# Mutating a nanobody against a RelE/ParE family toxin

The target was a type II toxin-antitoxin system RelE/ParE family toxin from Hyphomicrobiales.

Target sequence: MRRVLLTAAAQADIEEALDWYKERAPAVVPRFREALQVAVARIAENSKQFPILSHQTRRVLLRRFPYIVIFRETRDRAYIVAVFHASRDIRKFH

Starting nanobody, numbered sequentially along the chain: QVQLVESGGGLVQAGGSLRLSCAASGSKLRDYDTGWYRQAPGKQRELVAAILLFNVKSYADSVKGRFTLSRDNAKNTVYLQMNSLKPEDTAVYYCNVEKDREYWGQGTQVTVSS

This is the structural model for those sequences.
């Protein structure tokens, strides 16, 4: 079991996604939050199950949402460093 | 500075229950990642339960289904409800919070007799 923390950049990414849903589909917001909760729980329990993206980073696709969570891990922590729409070019993390 | 005070430890028979409390001052607990650790004599300190991002609660396999976390933001306190206690749960229990740095409580002793 590993502690999971959020960088300022990732926090801003999440707020951007939430603001987009609040304006267009406010009923979806609780489900998006739940998908994030599930991703955090899975990272905390077994971060190694997720594929390596580049360097010491891994990626998680949110359930039922086209968003990707990028995290970096240390021995006892996982740091979520980005959250962005899957249509974005993620090659920048390679 | 964040100050943490644990309470609620004690001696209990196997199968019994205890509720540990961690009262914080100097900052709001809702802004922190909160964990409960335990350390038995001669053992390394281990993380047993945590309230993570988005209020995600996570538990070590050894306590899953028996221990329950909760937070009362009005009282700025985190609770660890420990049910179906076993002798293996005997340890000093520490509250920990983390944001930019870690802060630790002094610990509370839990002793489970057979």
């Amino acid at each position: 079991m590993r502690r999971v923390l959020l960088t300022a950049a990732a926090q801003a990414d999440i707020e951007e996604a939430l603001d987009w849903y609040k304006e267009r589909a406010p009923a979806v917001v609780p489900r998006f939050r739940e998908a994030l909760q599930v991703a955090v729980a899975r990272i905390a329990e077994n971060s190694k199950q997720f594929p390596i993206l580049s360097h010491q980073t891994r990626r998680v696709l949110l359930r039922r949402f086209p968003y990707i969570v990028i995290f970096r891990e240390t021995r006892d922590r996982a740091y979520i460093v980005a959250v962005f729409h899957a249509s974005r070019d993620i090659r920048k993390f390679h | 500075q964040v100050q943490l005070v644990e309470s609620g430890g004690g001696l209990v028979q196997a199968g019994g229950s205890l509720r540990l409390s961690c009262a914080a001052s100097g900052s709001k607990l809702r802004d922190y990642d909160t964990g409960w650790y335990r350390q038995a004599p001669g053992k390394q300190r281990e993380l047993v339960a945590a309230i993570l991002l988005f209020n995600v609660k996570s538990y070590a396999d050894s306590v899953k289904g028996r221990f329950t976390l909760s937070r009362d933001n009005a009282k700025n306190t985190v609770y660890l409800q420990m049910n179906s206690l076993k002798p293996e749960d005997t340890a000093v229990y520490y509250c920990n919070v983390e944001k930019d740095r870690e802060y630790w409580g002094q610990g509370t002793q839990v002793t489970v007799s057979s």

All structures and binding outcomes here were computed, not measured.

## G35P

The G35P form was predicted to perform better against the target than the starting design. Glycine at this CDR1 position had only grazed target R3, whereas proline packed against it. The backbone hydrogen bond between binder D33 and that arginine disappeared, but the added packing may have outweighed the loss. This variant became the reference, the best design so far and the basis for further mutations.

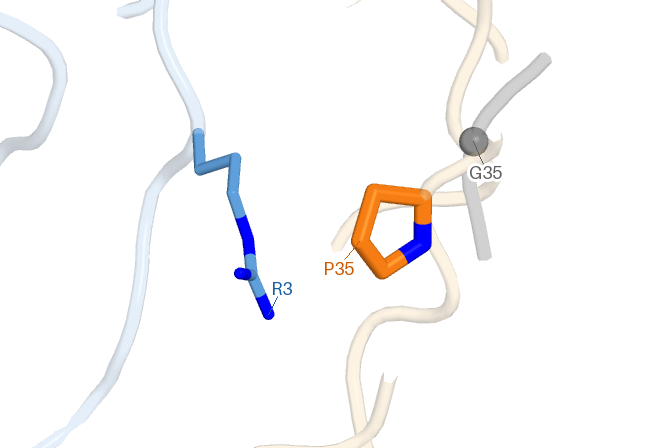
G35P beside target R3, with the old side chain in gray, the new one in orange and target residues in blue. Here and below, any dashes link polar atoms that lie close in one sampled model; the description keeps to bonds found in a majority of the models.

## P35I+N96S

When P35I+N96S was introduced, the computed verdict was severe impairment. In the reference, binder P35 packed against target R3 and N96 in CDR3 hydrogen-bonded to it, but the variant could not be placed reliably on the target. Isoleucine may have crowded the arginine, or serine may have been too short to reach it. Both mutations were discarded, with their effects unseparated.

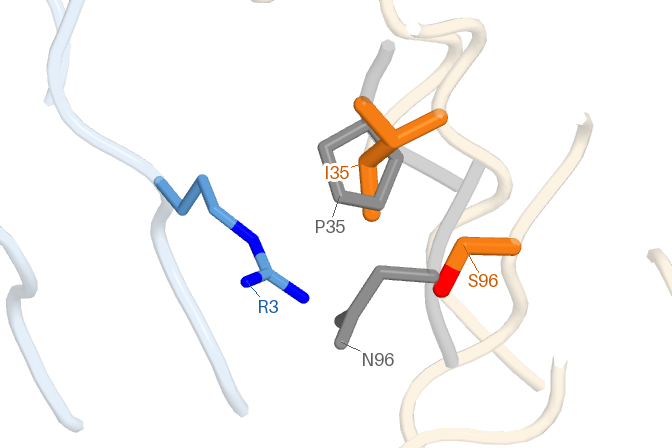
P35I+N96S shown with target R3.

## P35G+S58A

P35G+S58A left the predicted strength of the interaction essentially undisturbed. Glycine gave up the packing against target R3, while alanine in CDR2 rested against target M1, which serine had scarcely met. Binder D33 regained its backbone hydrogen bond to target R3 and binder L52 packed against that arginine, but binder E98 lost a hydrogen bond to target Y79. Gains and losses may have cancelled, and the reference stood.

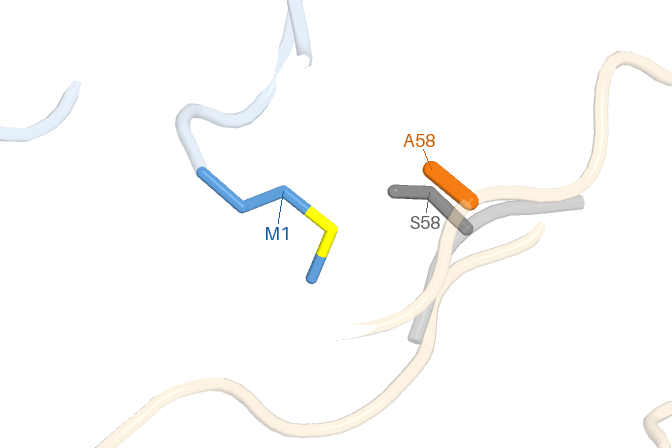
S58A shown with target M1.

## L52R

With L52R, the binder was predicted to bind far less tightly. This CDR2 leucine had packed against V40 on a target helix, and the arginine variant had no dependable pose. A long, charged side chain probably suited that nonpolar contact poorly, especially near the positively charged target R3. Leucine was retained.

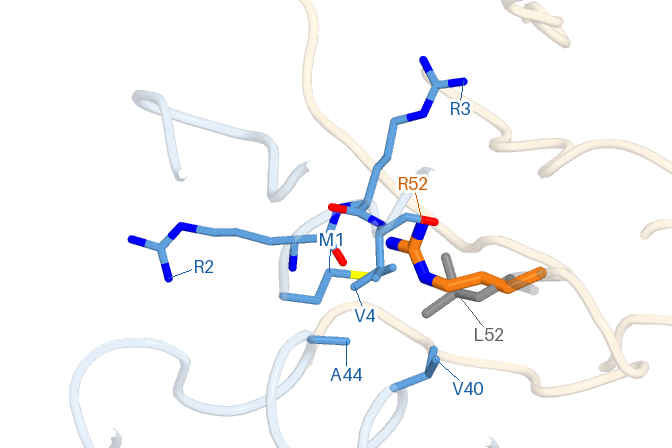
L52R laid onto the reference pose, near target R3, V4, V40 and A44.

## F54N+N96S

The F54N+N96S form performed far worse than the reference in the prediction. F54 in CDR2 had lain against target L36, Q37 and V40, with a backbone hydrogen bond to Q37, while binder N96 had hydrogen-bonded to target R3. No convincing complex emerged, and the pair was dropped. Loss of the nonpolar ring was a plausible cause, but so was N96S, which had now appeared in two poor variants without being tested alone.

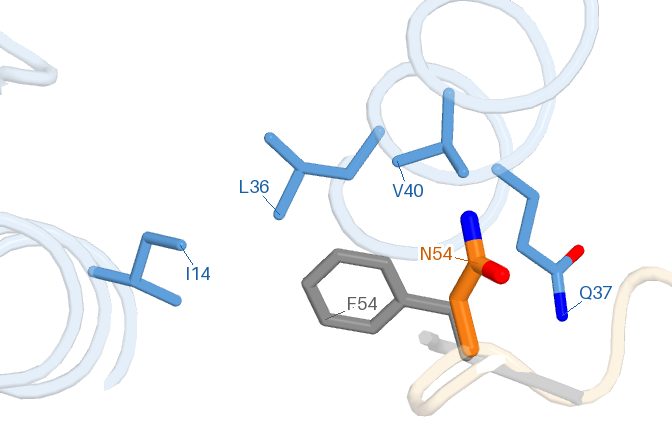
F54N laid onto the reference pose, near target I14, L36, Q37 and V40.

## V56H

For V56H, the modelled verdict on binding was a large impairment. The CDR2 valine had fitted against target Q37, V40 and A41, whereas histidine left the binder's placement uncertain. Its larger, more polar ring was probably hard to accommodate against this helix surface, and valine stayed.

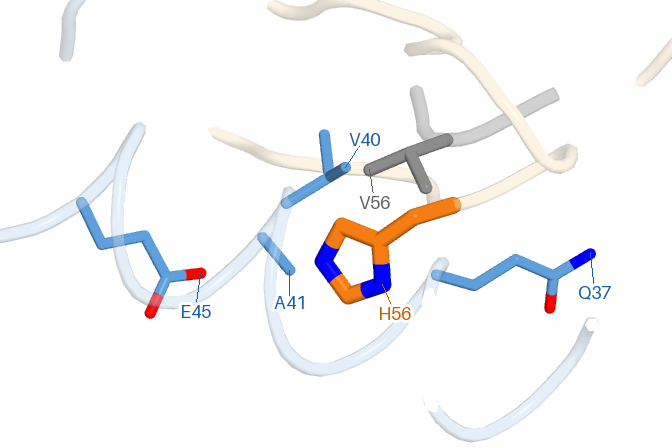
V56H shown with target Q37, V40, A41 and E45.

## F54L

After F54L, the interaction was computed to be about as strong as before. Leucine kept the packing against target L36 and Q37 and the backbone hydrogen bond to Q37, but lost contact with target V40. Elsewhere, binder E102 gained a salt bridge to target R3. An aromatic ring thus seemed dispensable if the side chain remained hydrophobic, although the mutation offered no advantage and was not kept.

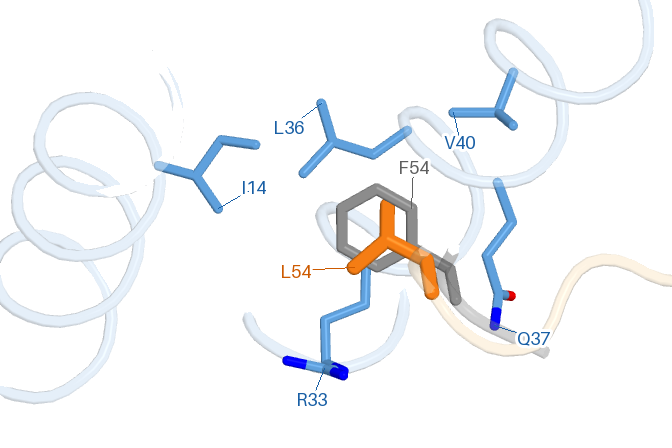
F54L shown with target I14, R33, L36, Q37 and V40.

## F54Y

With F54Y, the binder was expected to hold the target much less tightly. Phenylalanine had packed against target L36, Q37 and V40, but tyrosine yielded no trustworthy pose and was rejected. The two differ only by a hydroxyl group, which is costly to bury without a hydrogen-bonding partner. Together with the tolerance of leucine, this suggested a site with little room for a polar tip.

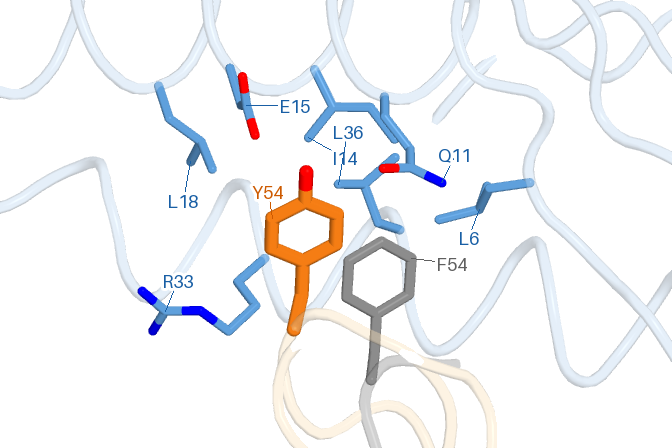
F54Y among target residues including L6, Q11, I14, L18 and L36.

## Y59L

Against the target, the Y59L form was predicted to perform on a par with the reference. Both tyrosine and leucine at this CDR2 position only brushed target M1. The side chain apparently contributed little to the interface, and the reference was unchanged.

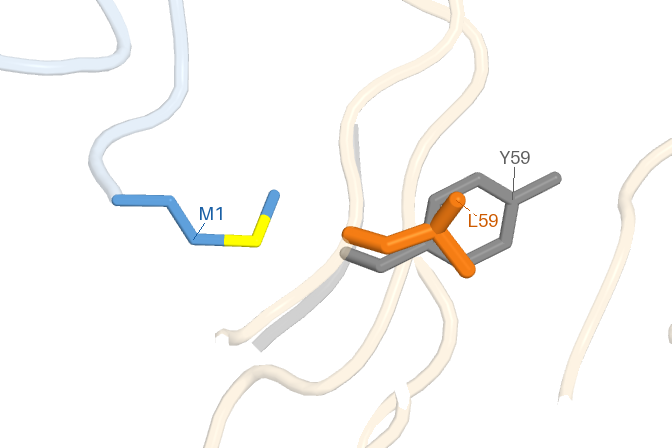
Y59L shown with target M1.

## L52I+V56L

When L52I+V56L was introduced, the computed verdict was no appreciable change. Binder I52 kept the contact with target V40, while binder L56 met target L36, Q37 and V40, giving up A41. Their neighbors rearranged: binder L53 exchanged target V4 and L5 for Q11, and binder F54 exchanged target L36 for L6 and Q11. CDR2 seemed able to absorb these branched hydrophobic replacements by repacking, but neither was carried forward.

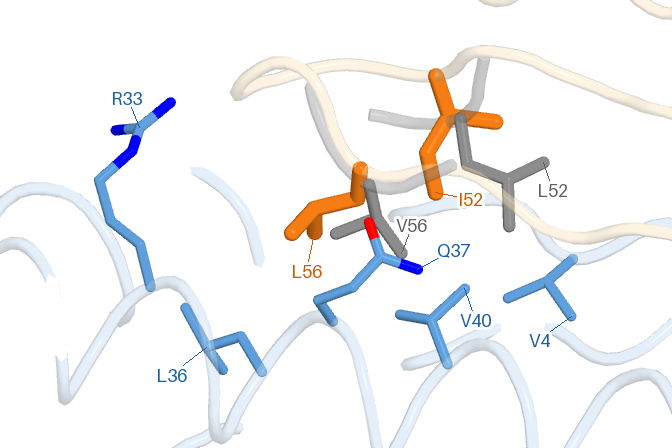
L52I+V56L near target V4, L36, Q37 and V40, with the reference binder laid onto the new pose.

## L53I

L53I reinforced the predicted interaction. Leucine in CDR2 had packed against target V4, L5 and L6 on a strand and V40 on a helix. Isoleucine kept all of these except L5, and binder F54 gained contact with target I14. Branching closer to the backbone may have helped the loop settle into this hydrophobic surface. The variant, carrying G35P+L53I, became the reference.

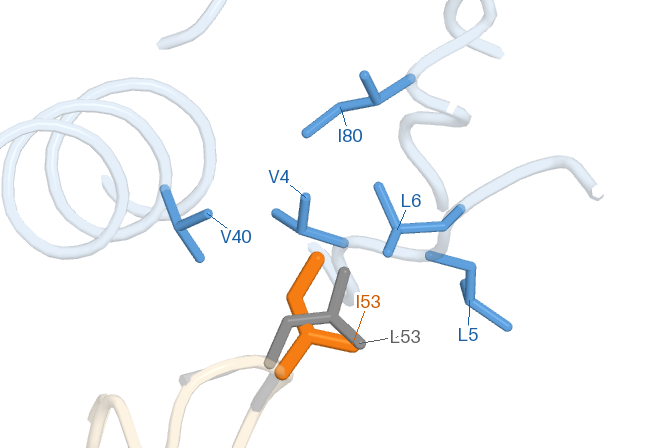
L53I shown with target V4, L5, L6, V40 and I80.

## D33E+P35G

With D33E+P35G, the modelled binder appeared to bind more tightly. Glutamate in CDR1 preserved aspartate's salt bridge to target R3 and its packing against target L5, and added a backbone hydrogen bond to R3. Glycine, meanwhile, surrendered proline's packing against that arginine.

The longer acidic side chain may have eased the geometry, but the backbone bond had also been present when binder D33 was paired with G35, so glutamate alone could not be credited. Both mutations entered the reference, returning position 35 to its original residue.

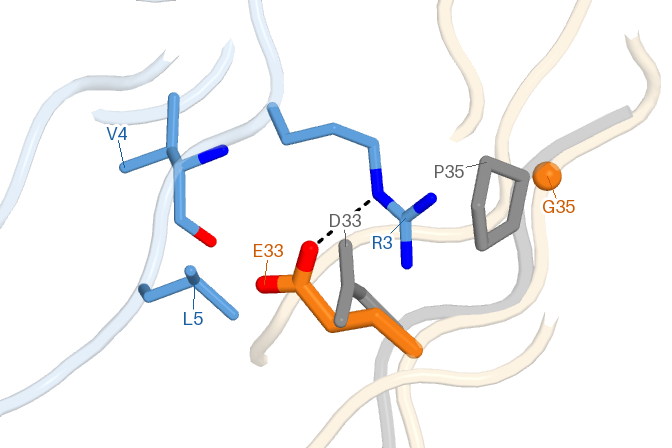
D33E+P35G shown with target R3, V4 and L5.

## S58I

The S58I form performed about as well as the reference in the prediction. Serine had made only glancing contact with target M1, A44 and E45. Isoleucine packed against the first two, but the salt bridge between binder framework residue K64 and target E45 was lost. One change may have offset the other, and serine was kept.

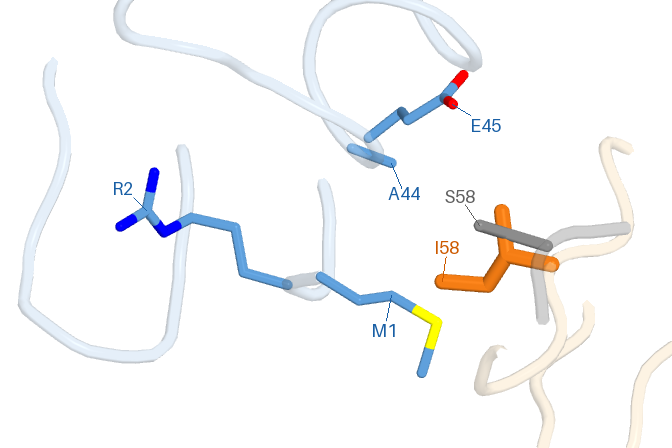
S58I shown with target M1, R2, A44 and E45.

## T34G

For T34G, the predicted verdict on binding was impairment. Threonine and glycine in CDR1 both had only marginal contact with target R3, and binder S58 gained packing against target M1, so the contacts did not explain the decline. Glycine may have loosened the backbone beside binder E33. The mutation was set aside.

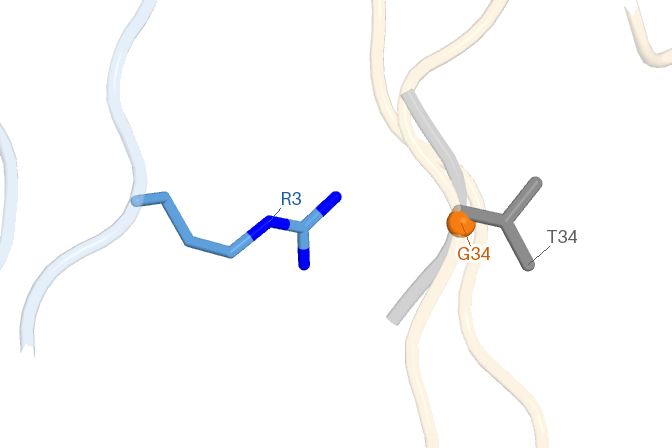
T34G shown with target R3.

## L52D

L52D greatly undermined the computed interaction. In the current reference, leucine packed against both target R3 and V40, and with aspartate no reliable binding arrangement was found. Although an acid might have attracted the arginine, losing hydrophobic packing and burying a charge probably cost much more. The reference stood.

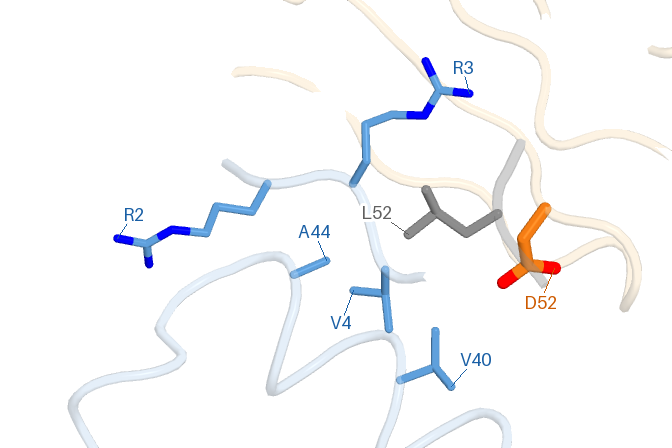
L52D laid onto the reference pose, near target R3, V4, V40 and A44.

## L52M

With L52M, the binder was predicted to bind far less tightly. Methionine still packed against target R3 but exchanged V40 for V4 and A44. Binder L47 lost its packing against target R3, although binder Y37 gained a hydrogen bond to target R77, binder F54 packing against target Q37, and binder N96 a backbone hydrogen bond to target R3.

These mixed changes did not readily account for so large a loss. Since isoleucine had been tolerated alongside V56L, position 52 may have needed a compact, branched shape as well as hydrophobicity. Methionine was rejected.

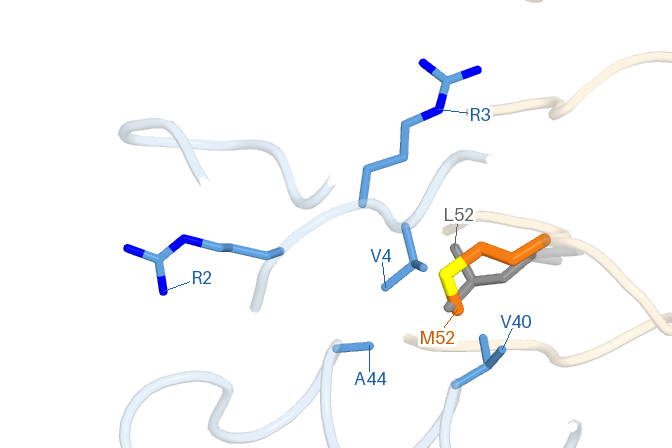
L52M shown with target R2, R3, V4, V40 and A44.

## T34G+E102D

The T34G+E102D form was computed to perform far worse than the reference. Binder position 34 still only skimmed target R3, and aspartate in CDR3 kept glutamate's salt bridge to target R77. Binder I53 and F54 even gained packing against target L5 and L6, respectively, leaving the result unexplained by contacts. Because T34G alone had cost less, the shorter acid probably added a penalty, at least in this combination. Neither mutation was kept.

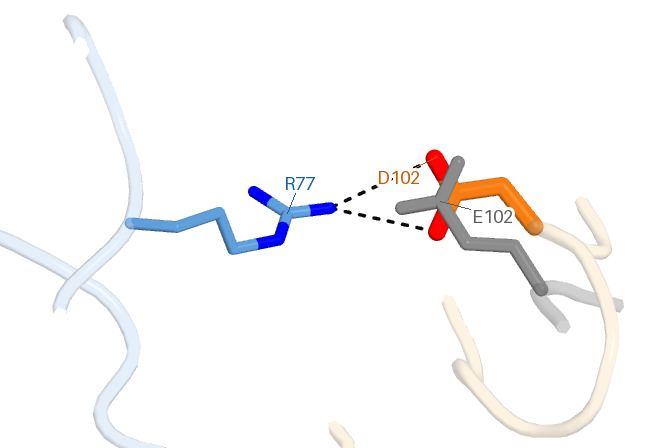
E102D shown with target R77.

## D33E+L53I and the target surface

The best design overall was the reference established by D33E+P35G. With G35P reversed, it differed from the start only by D33E+L53I, yet it was predicted to bind far better, with a confidently modelled interface.

Final sequence: QVQLVESGGGLVQAGGSLRLSCAASGSKLRDYETGWYRQAPGKQRELVAAILIFNVKSYADSVKGRFTLSRDNAKNTVYLQMNSLKPEDTAVYYCNVEKDREYWGQGTQVTVSS

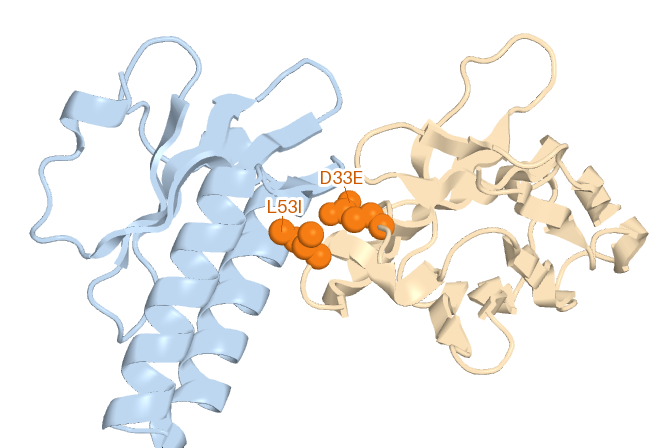
The whole final complex, with the target in pale blue, the binder in pale orange and the D33E+L53I side chains as orange spheres.

The predictions favored a hydrophobic CDR2, with binder L52, I53, F54 and V56 covering target V4, L6, I14 and the helix face from L36 to A41. Branched aliphatic side chains suited positions 52 and 56, isoleucine surpassed leucine at 53, and either phenylalanine or leucine served at 54.

Around this patch, the favored design supplied partners for the target's charges. Binder E33 formed a salt bridge with target R3, which also hydrogen-bonded to binder Y37 and N96 and packed against binder L47. Binder E98 and E102 paired with target R77, and binder K64 with target E45. Positions 37, 47, 64 and 98 were never varied, so their roles rested on modelled contacts alone, while 58 and 59 tolerated the replacements tried.

The predictions argued against a charge or methionine at binder position 52, tyrosine at 54, histidine at 56 and glycine at 34. They also cast doubt on P35I, F54N, N96S and E102D, each seen only in a pair. Above all, they favored closely fitting nonpolar side chains around target V40 and acidic ones within reach of target R3 and R77.